The binder, an antibody Fv, covered a surface of the bacterial HipA N-terminal subdomain 1 domain-containing protein made of a short, largely hydrophobic helix, the loops on either side of it and parts of nearby strands.

Target sequence: MKIMDRIGYVYFNNYLAGTLINTKEGFCFTYDSDYIIFGAPIGYNFPFSKSKYYSIDLFPFFENLVSEGWLLDLQSNMQHIDKEDKFGILLNNGKDLIGAITIIKDKV

Starting design: VH: QVQLVQSGAEVKKPGSSVKVSCKASGYTFTYDTDSWVRQAPGQGLEWMGRINTQDGTTNYAQKFQGRVTITADKSTSTAYMELSSLRSEDTAVYYCARLVLDDDDDVLKMYWGQGTTVTVSS VL: QSVLTQPPSASGTPGQRVTISCSGSSSLGFGFNINWYQQLPGTAPKLLIYDNRIRQRGVPDRFSGSKSGTSASLAISGLQSEDEADYYCAAGDISDMVLVFGGGIKLTVL

Modelled complex:
Amino acid sequence: MKIMDRIGYVYFNNYLAGTLINTKEGFCFTYDSDYIIFGAPIGYNFPFSKSKYYSIDLFPFFENLVSEGWLLDLQSNMQHIDKEDKFGILLNNGKDLIGAITIIKDKV
Amino acid sequence: QVQLVQSGAEVKKPGSSVKVSCKASGYTFTYDTDSWVRQAPGQGLEWMGRINTQDGTTNYAQKFQGRVTITADKSTSTAYMELSSLRSEDTAVYYCARLVLDDDDDVLKMYWGQGTTVTVSS
Amino acid sequence: QSVLTQPPSASGTPGQRVTISCSGSSSLGFGFNINWYQQLPGTAPKLLIYDNRIRQRGVPDRFSGSKSGTSASLAISGLQSEDEADYYCAAGDISDMVLVFGGGIKLTVL
Repeated sequence: MKIMDRIGYVYFNNYLAGTLINTKEGFCFTYDSDYIIFGAPIGYNFPFSKSKYYSIDLFPFFENLVSEGWLLDLQSNMQHIDKEDKFGILLNNGKDLIGAITIIKDKV
Repeated sequence: QVQLVQSGAEVKKPGSSVKVSCKASGYTFTYDTDSWVRQAPGQGLEWMGRINTQDGTTNYAQKFQGRVTITADKSTSTAYMELSSLRSEDTAVYYCARLVLDDDDDVLKMYWGQGTTVTVSS
Repeated sequence: QSVLTQPPSASGTPGQRVTISCSGSSSLGFGFNINWYQQLPGTAPKLLIYDNRIRQRGVPDRFSGSKSGTSASLAISGLQSEDEADYYCAAGDISDMVLVFGGGIKLTVL
């Protein structure tokens, strides 16, 4: 059975930094090659020494961007997304994150 | 092995335009950036601009804004740099460079063309 | 608008450690990502280092980069005659996605 991978386009401010893909094996973050020459690492655990990073679970860096408390409950209820599906919440609310990171479900 | 081949040397008159091509071979990935750098005789390197070959997004150095146009043709793996309103100061070697992500090794590699000499004289 | 300043030349003898400097403007924080490029006579440039200290694949580990405040350095240990070249620093400006080169430094191996 082919499970559709879910993809998030990760922006630092308004510049594409990379992609975050949820596969059957976990999560893969891949830097945009353009970003590596001009930009800064999105976080301490994502140095430019590698272009790809893997994790079985959603990376703590991205998980920490997900809402909590009443806002998480509201997002989960209004969008019909399991609040345990942190990546799903992130994809559907990625334009409204605090800080420099935005995550967009479809590349514009 | 990845190779960038640029078009041949050109002699141009002031006020005209030049279009230099840069064809990539030896890889099949389309996720890269084509950048253009020039070097006048006896001078240092000067960054001109870039294009993202996937989405066509361009950025140009302020000095060249309005005179440079960088384009790409994915079907031929070729990028182009066109510089208009040429002056004698535009006499230089023009280089293309490509950033390529090697999926097998997760390693970024930059490749360079051989350079194209453009001479602007009356 | 950023300006990167490099001394015009440096020299060393085989086996020595040589440090090549690059100074930036303080007005823009010198940039986040310092590149270093090597250009052998008559050839295209070659990327050595990006993000201040990360070597491109295939670059020997005797090349190392560092950054402090508004200054960046490229160190070459175990200097070899093949290292005789021009060396350029460059800084990326993430806000505009542009690159600015320093003036370059000619390294002579005596």

Every structure and outcome here was computed by structure prediction, and none was measured in an experiment. Each mutant was made from the best design so far, the incumbent, and compared with it. Numbering is sequential along each chain and follows no antibody scheme.

## Light-chain I54V

Light-chain I54V, in CDR-L2, was computed to be unfavorable. The isoleucine had rested against target F48 and S49, whereas the valine mutant could not be placed reliably. The shorter side chain may have reached this loop less well, but no dependable contacts were available to confirm that.

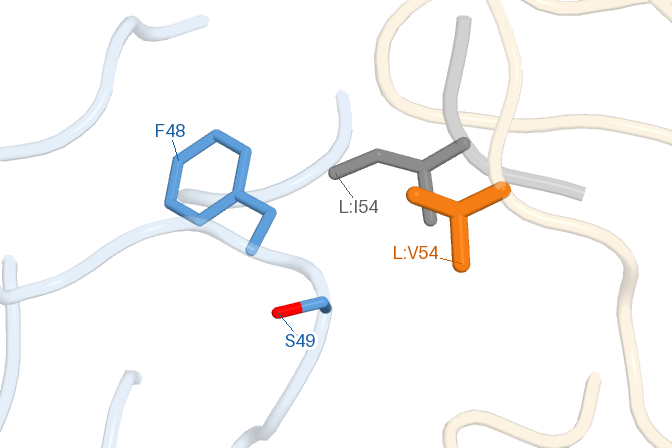
Light-chain I54V beside target F48 and S49, with the old side chain gray, the new one orange and target residues blue. Here and below, any dashes link polar atoms that lie close in one sampled model; the discussion ignores those that don't recur across predictions.

## Light-chain I54L

The predicted effect of light-chain I54L was neutral, and isoleucine stayed. Leucine lay against target F48 and S49, as its isomer had. Taken with the valine result, this suggested that side-chain size mattered more here than the position of the branch.

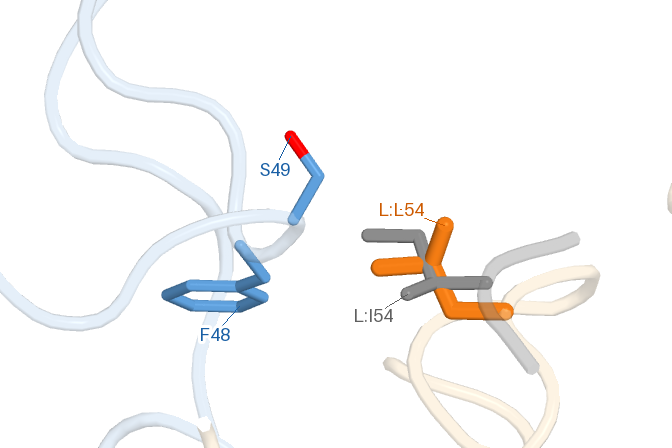
Light-chain I54L with target F48 and S49.

## Light-chain N33R

Light-chain N33R, in CDR-L1, made no appreciable computed difference and was not kept. The asparagine had hydrogen-bonded to the backbone of target I36, I37 and G39, while arginine leaned on target A40. CDR-L3 lost contacts with target Y15, but light-chain I94 gained one with target F38. The backbone bonds therefore seemed dispensable.

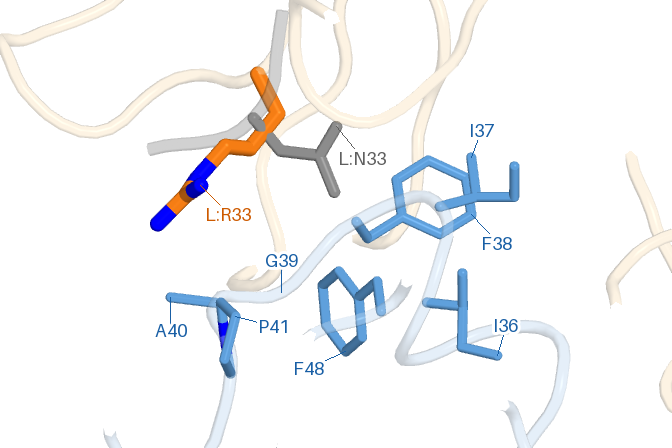
Light-chain N33R with target I36 through P41 and F48.

## Heavy-chain L101N

In CDR-H3, heavy-chain L101N was computed to be neutral, leaving the incumbent in place. Leucine's packing against target S51 gave way to a hydrogen bond from asparagine, and heavy-chain D106 gained a backbone-to-backbone bond to the same serine. This small polar residue apparently accepted either kind of partner.

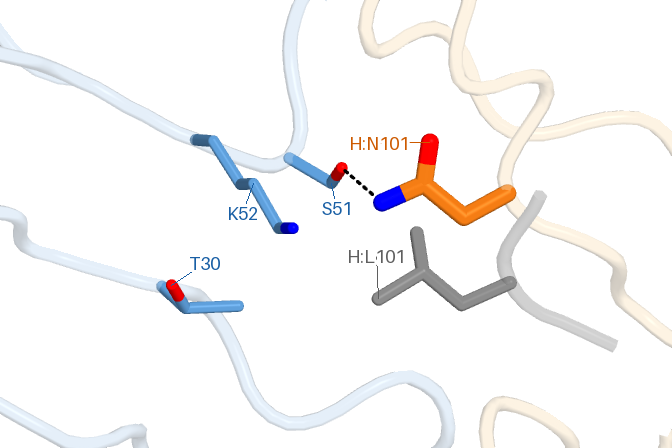
Heavy-chain L101N near target T30, S51 and K52.

## Heavy-chain Y31N

The prediction hardly moved with heavy-chain Y31N, in CDR-H1, so tyrosine was retained. A glancing contact with target S33 was exchanged for a hydrogen bond to target D32, while light-chain M97 lost touch with target Y15. Once again, a new hydrogen bond brought no net benefit.

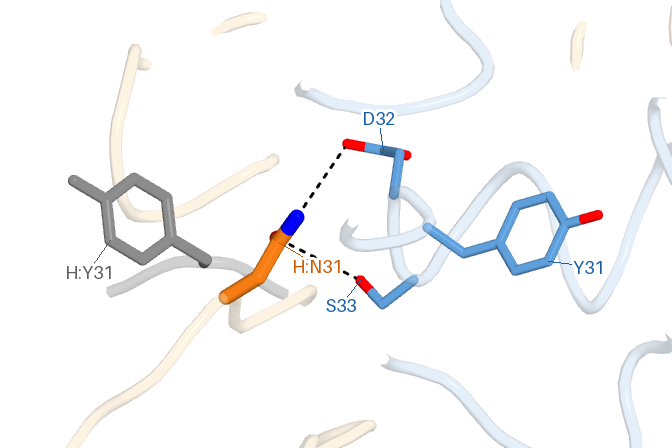
Heavy-chain Y31N alongside target Y31, D32 and S33.

## Light-chain M97R

Light-chain M97R, in CDR-L3, was computed to be strongly favorable, and this mutant became the incumbent. Methionine had lain against target Y15 and F38. Arginine kept the F38 contact and formed a salt bridge with target D34, plausibly because its long hydrocarbon stem and charged tip suited a helix face bearing both an aromatic ring and an acid.

The binder also shifted. Heavy-chain T33 moved from target D34 to I37, heavy-chain R50 met target F38, and heavy-chain N52 bonded to target S33, while light-chain N33 lost its bond to the target I36 backbone. The gain may have owed as much to this reseating as to the salt bridge.

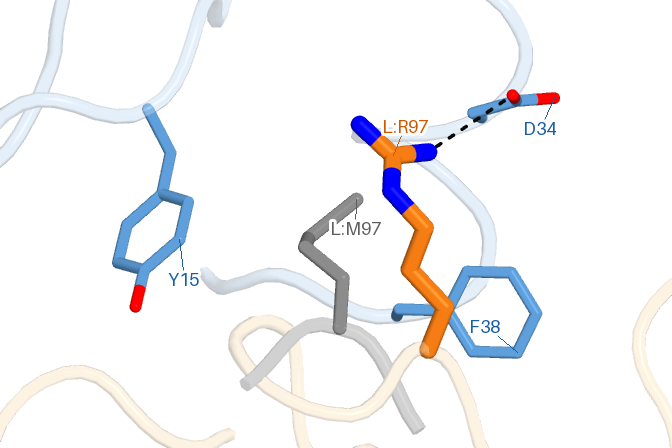
Light-chain M97R with target Y15, D34 and F38.

## Heavy-chain D104E

Made on the new incumbent, heavy-chain D104E had a negligible predicted effect and was set aside. Neither acid made lasting contact with the target from this CDR-H3 position, so lengthening the side chain at constant charge presumably had little to act on.

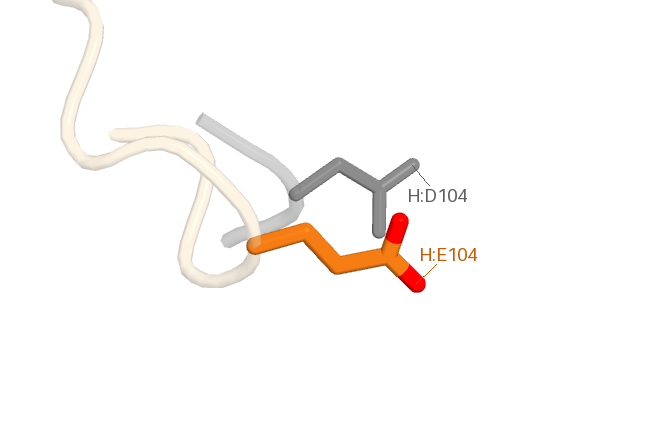
Heavy-chain D104E, with no target residue close enough to be drawn.

## Heavy-chain N52F

The predicted effect of heavy-chain N52F, in CDR-H2, was strongly negative. Asparagine had hydrogen-bonded to target S33 and D34 at the start of the helix, and the mutant yielded no trustworthy arrangement of the complex. A phenyl ring could not supply those bonds and was probably too bulky for this polar site.

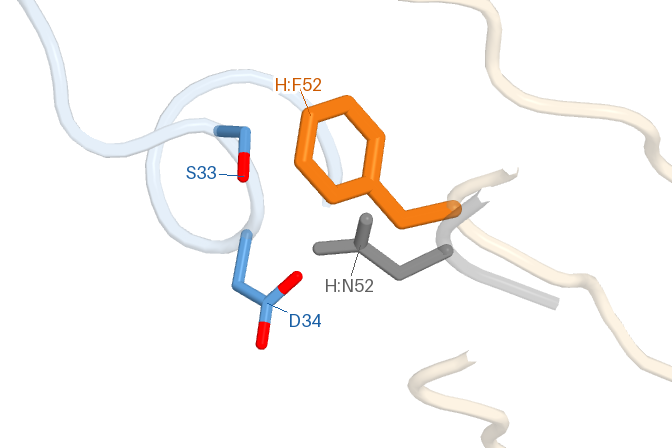
Heavy-chain N52F laid onto the earlier design's pose, beside target S33 and D34.

## Light-chain N33H

Light-chain N33H was computed to be unfavorable. In the incumbent, the asparagine now sat against target A40 and P41. Histidine kept these contacts and reached target F48, but light-chain D51 lost its packing on that residue, and light-chain I54 parted from target P47. Since arginine had been tolerated, albeit before the shift, size alone was a doubtful explanation; the rigid ring may have competed with CDR-L2.

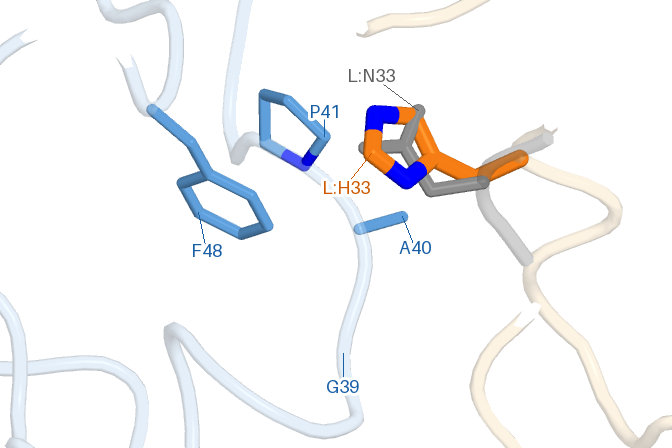
Light-chain N33H among target G39, A40, P41 and F48.

## Heavy-chain V107E

Heavy-chain V107E, in CDR-H3, came out level with the incumbent in the prediction and was not adopted. Valine had only grazed target S49, whereas glutamate bonded to it backbone to backbone. Heavy-chain L108 lost its own such bond and its packing on target I36 and S51, while other CDR-H3 residues picked up target K50 and S51. The exchanges appeared to cancel.

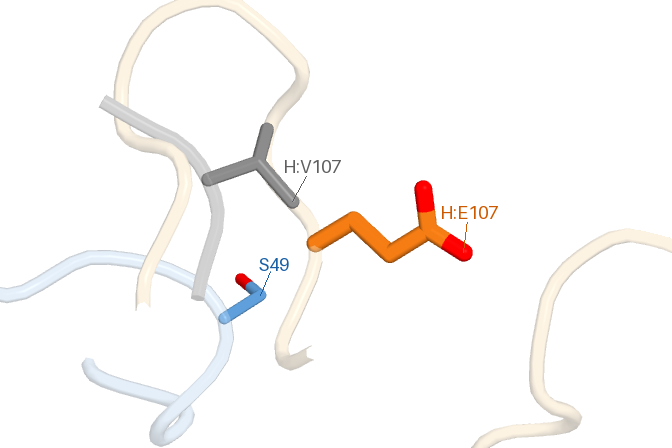
Heavy-chain V107E near target S49, with the old binder laid onto the new pose.

## Heavy-chain V107T

Heavy-chain V107T was likewise computed to be neutral, and valine remained. Threonine, similar in shape, also just brushed target S49. Heavy-chain L108 lost the same contacts as before, while heavy-chain L101 reached target I36 and heavy-chain D106 bonded to target S49. CDR-H3 seemed to have several equivalent ways of meeting this surface.

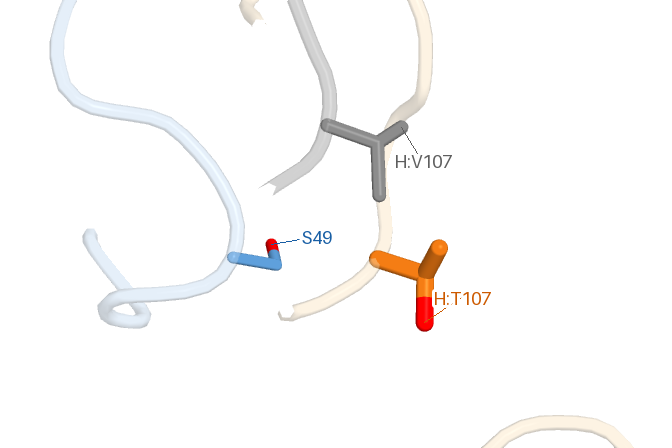
Heavy-chain V107T near target S49, with the old binder laid onto the new pose.

## Light-chain D51V

A large negative effect was predicted for light-chain D51V, in CDR-L2. Aspartate had fitted against target P41, P47 and F48 and hydrogen-bonded to the F48 backbone. Valine retained only packing on F48, and the binder shifted, losing heavy-chain contacts with target I37 and F38. Despite its nonpolar neighbors, the position appeared to need a polar group for the target's backbone.

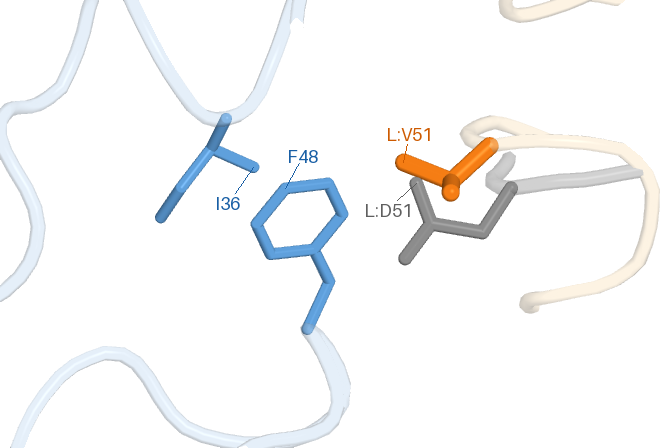
Light-chain D51V with target I36 and F48, the old binder laid onto the new pose.

## Light-chain V98Y

Light-chain V98Y, in CDR-L3, was computed to be highly unfavorable. Tyrosine, like valine, scarcely reached target F38, yet the binder moved. Heavy-chain T33, R50 and N52 lost their contacts with target I37, F38 and S33, respectively, all of which had arrived with light-chain M97R. A new salt bridge from heavy-chain D55 to target K107 evidently did not compensate.

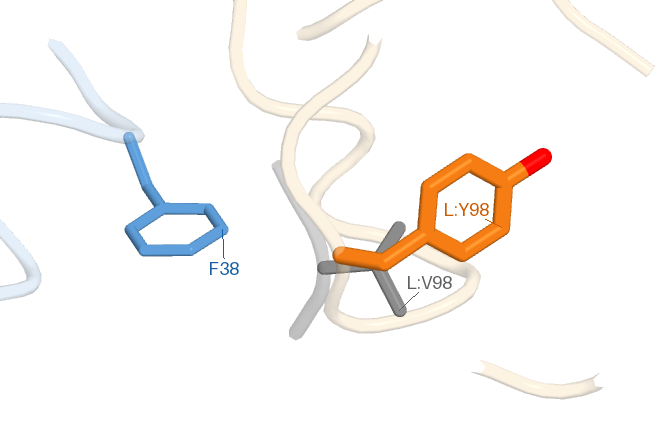
Light-chain V98Y beside target F38, with the old binder laid onto the new pose.

## Light-chain V98W

For light-chain V98W, too, the predicted effect was strongly negative. Tryptophan remained at the fringe of target F38, the binder shifted, and the same heavy-chain contacts disappeared. Both aromatic replacements probably acted indirectly, their bulk disturbing the seating of the loop that carried light-chain R97.

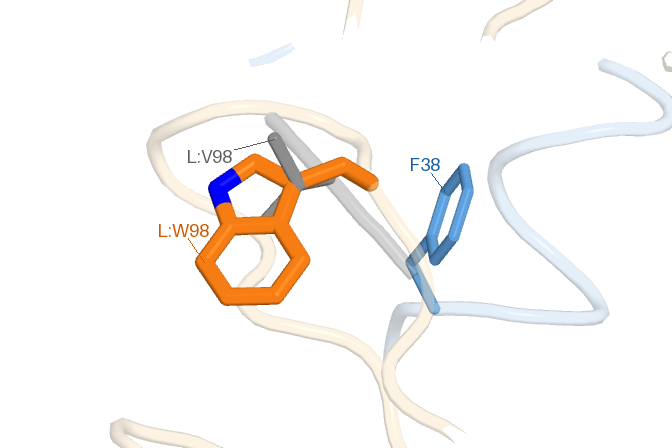
Light-chain V98W beside target F38, with the old binder laid onto the new pose.

## Light-chain R53N

The CDR-L2 replacement light-chain R53N was computed to be unfavorable. Arginine had lain against target Y44, but asparagine found no stable partner, and light-chain I54 lost contact with target P47. Arginine often packs well on aromatic rings, and the amide was likely too short to take its place.

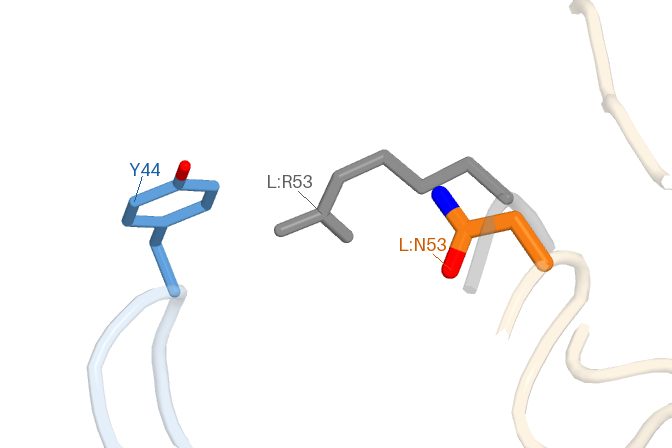
Light-chain R53N with target Y44.

## Light-chain F32Y

Light-chain F32Y, in CDR-L1, had a strongly negative predicted effect. Neither ring touched the target consistently, so direct contacts did not explain the cost of the added hydroxyl. The binder nevertheless shifted, gaining light-chain bonds to the backbone of target G39 and F48, while heavy-chain W47 and R50 left target F38 and heavy-chain N52 lost its bond to target S33.

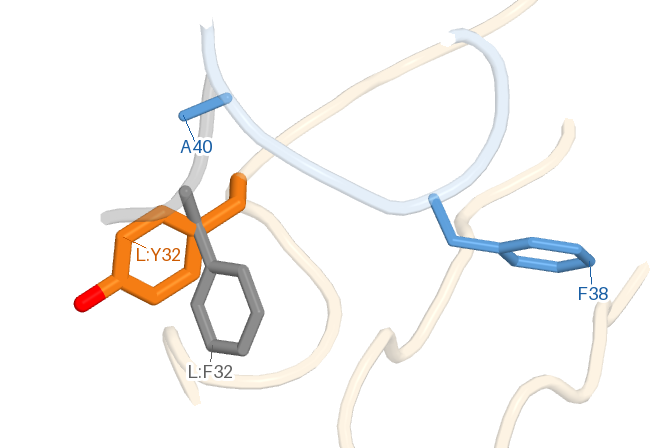
Light-chain F32Y near target F38 and A40.

## Heavy-chain T33N

Heavy-chain T33N, in CDR-H1, was computed to be favorable and was carried forward. Asparagine rested on target I37 as threonine had, while light-chain I94 lost contact with target Y35 and light-chain R97 lost its salt bridge to target D34. These changes did not account for the improvement, though they suggested that this bridge was not essential.

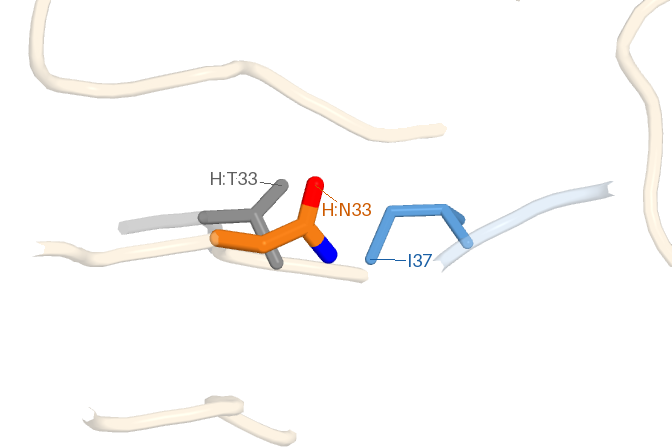
Heavy-chain T33N with target I37.

## What the target favored

The best design carried light-chain M97R + heavy-chain T33N. It was computed to be far more favorable than the start, and its interface was predicted with confidence.

Final design: VH: QVQLVQSGAEVKKPGSSVKVSCKASGYTFTYDNDSWVRQAPGQGLEWMGRINTQDGTTNYAQKFQGRVTITADKSTSTAYMELSSLRSEDTAVYYCARLVLDDDDDVLKMYWGQGTTVTVSS VL: QSVLTQPPSASGTPGQRVTISCSGSSSLGFGFNINWYQQLPGTAPKLLIYDNRIRQRGVPDRFSGSKSGTSASLAISGLQSEDEADYYCAAGDISDRVLVFGGGIKLTVL

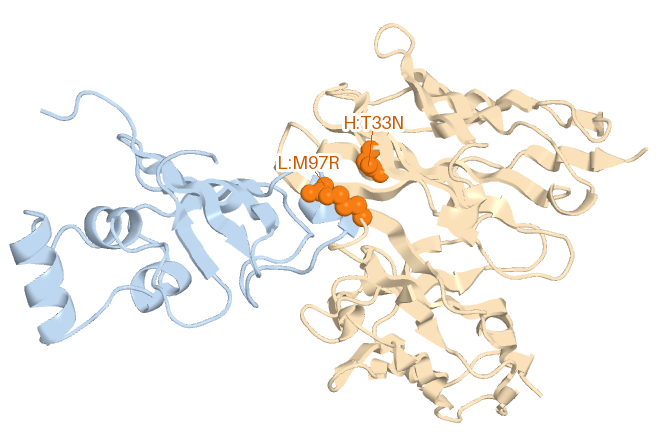
The whole final complex, with the target pale blue, the binder pale orange and the side chains that differ from the start as orange spheres.

The predictions favored a binder that enclosed target F38 with both chains, using heavy-chain W47, R50 and N59 and light-chain I94, R97 and L99. Arginine was much preferred to methionine at light-chain 97, and asparagine was preferred to threonine at heavy-chain 33, against target I37. The polar start of the helix was met by a positive charge, heavy-chain R50 at target D34, and a compact amide, heavy-chain N52 at target S33 and D34.

Along the target's following loop, the predictions favored a small hydrogen-bonding side chain at light-chain 51, the reach of arginine at light-chain 53 and, at least in the starting pose, isoleucine or leucine over valine at light-chain 54.

They disfavored aromatic bulk at heavy-chain 52 and light-chain 98, histidine at light-chain 33 and tyrosine at light-chain 32, and were indifferent to the CDR-H3 replacements tried. The largest predicted losses repeatedly accompanied shifts that loosened the heavy chain's hold on the helix, even when the replaced residue had made little or no contact with the target.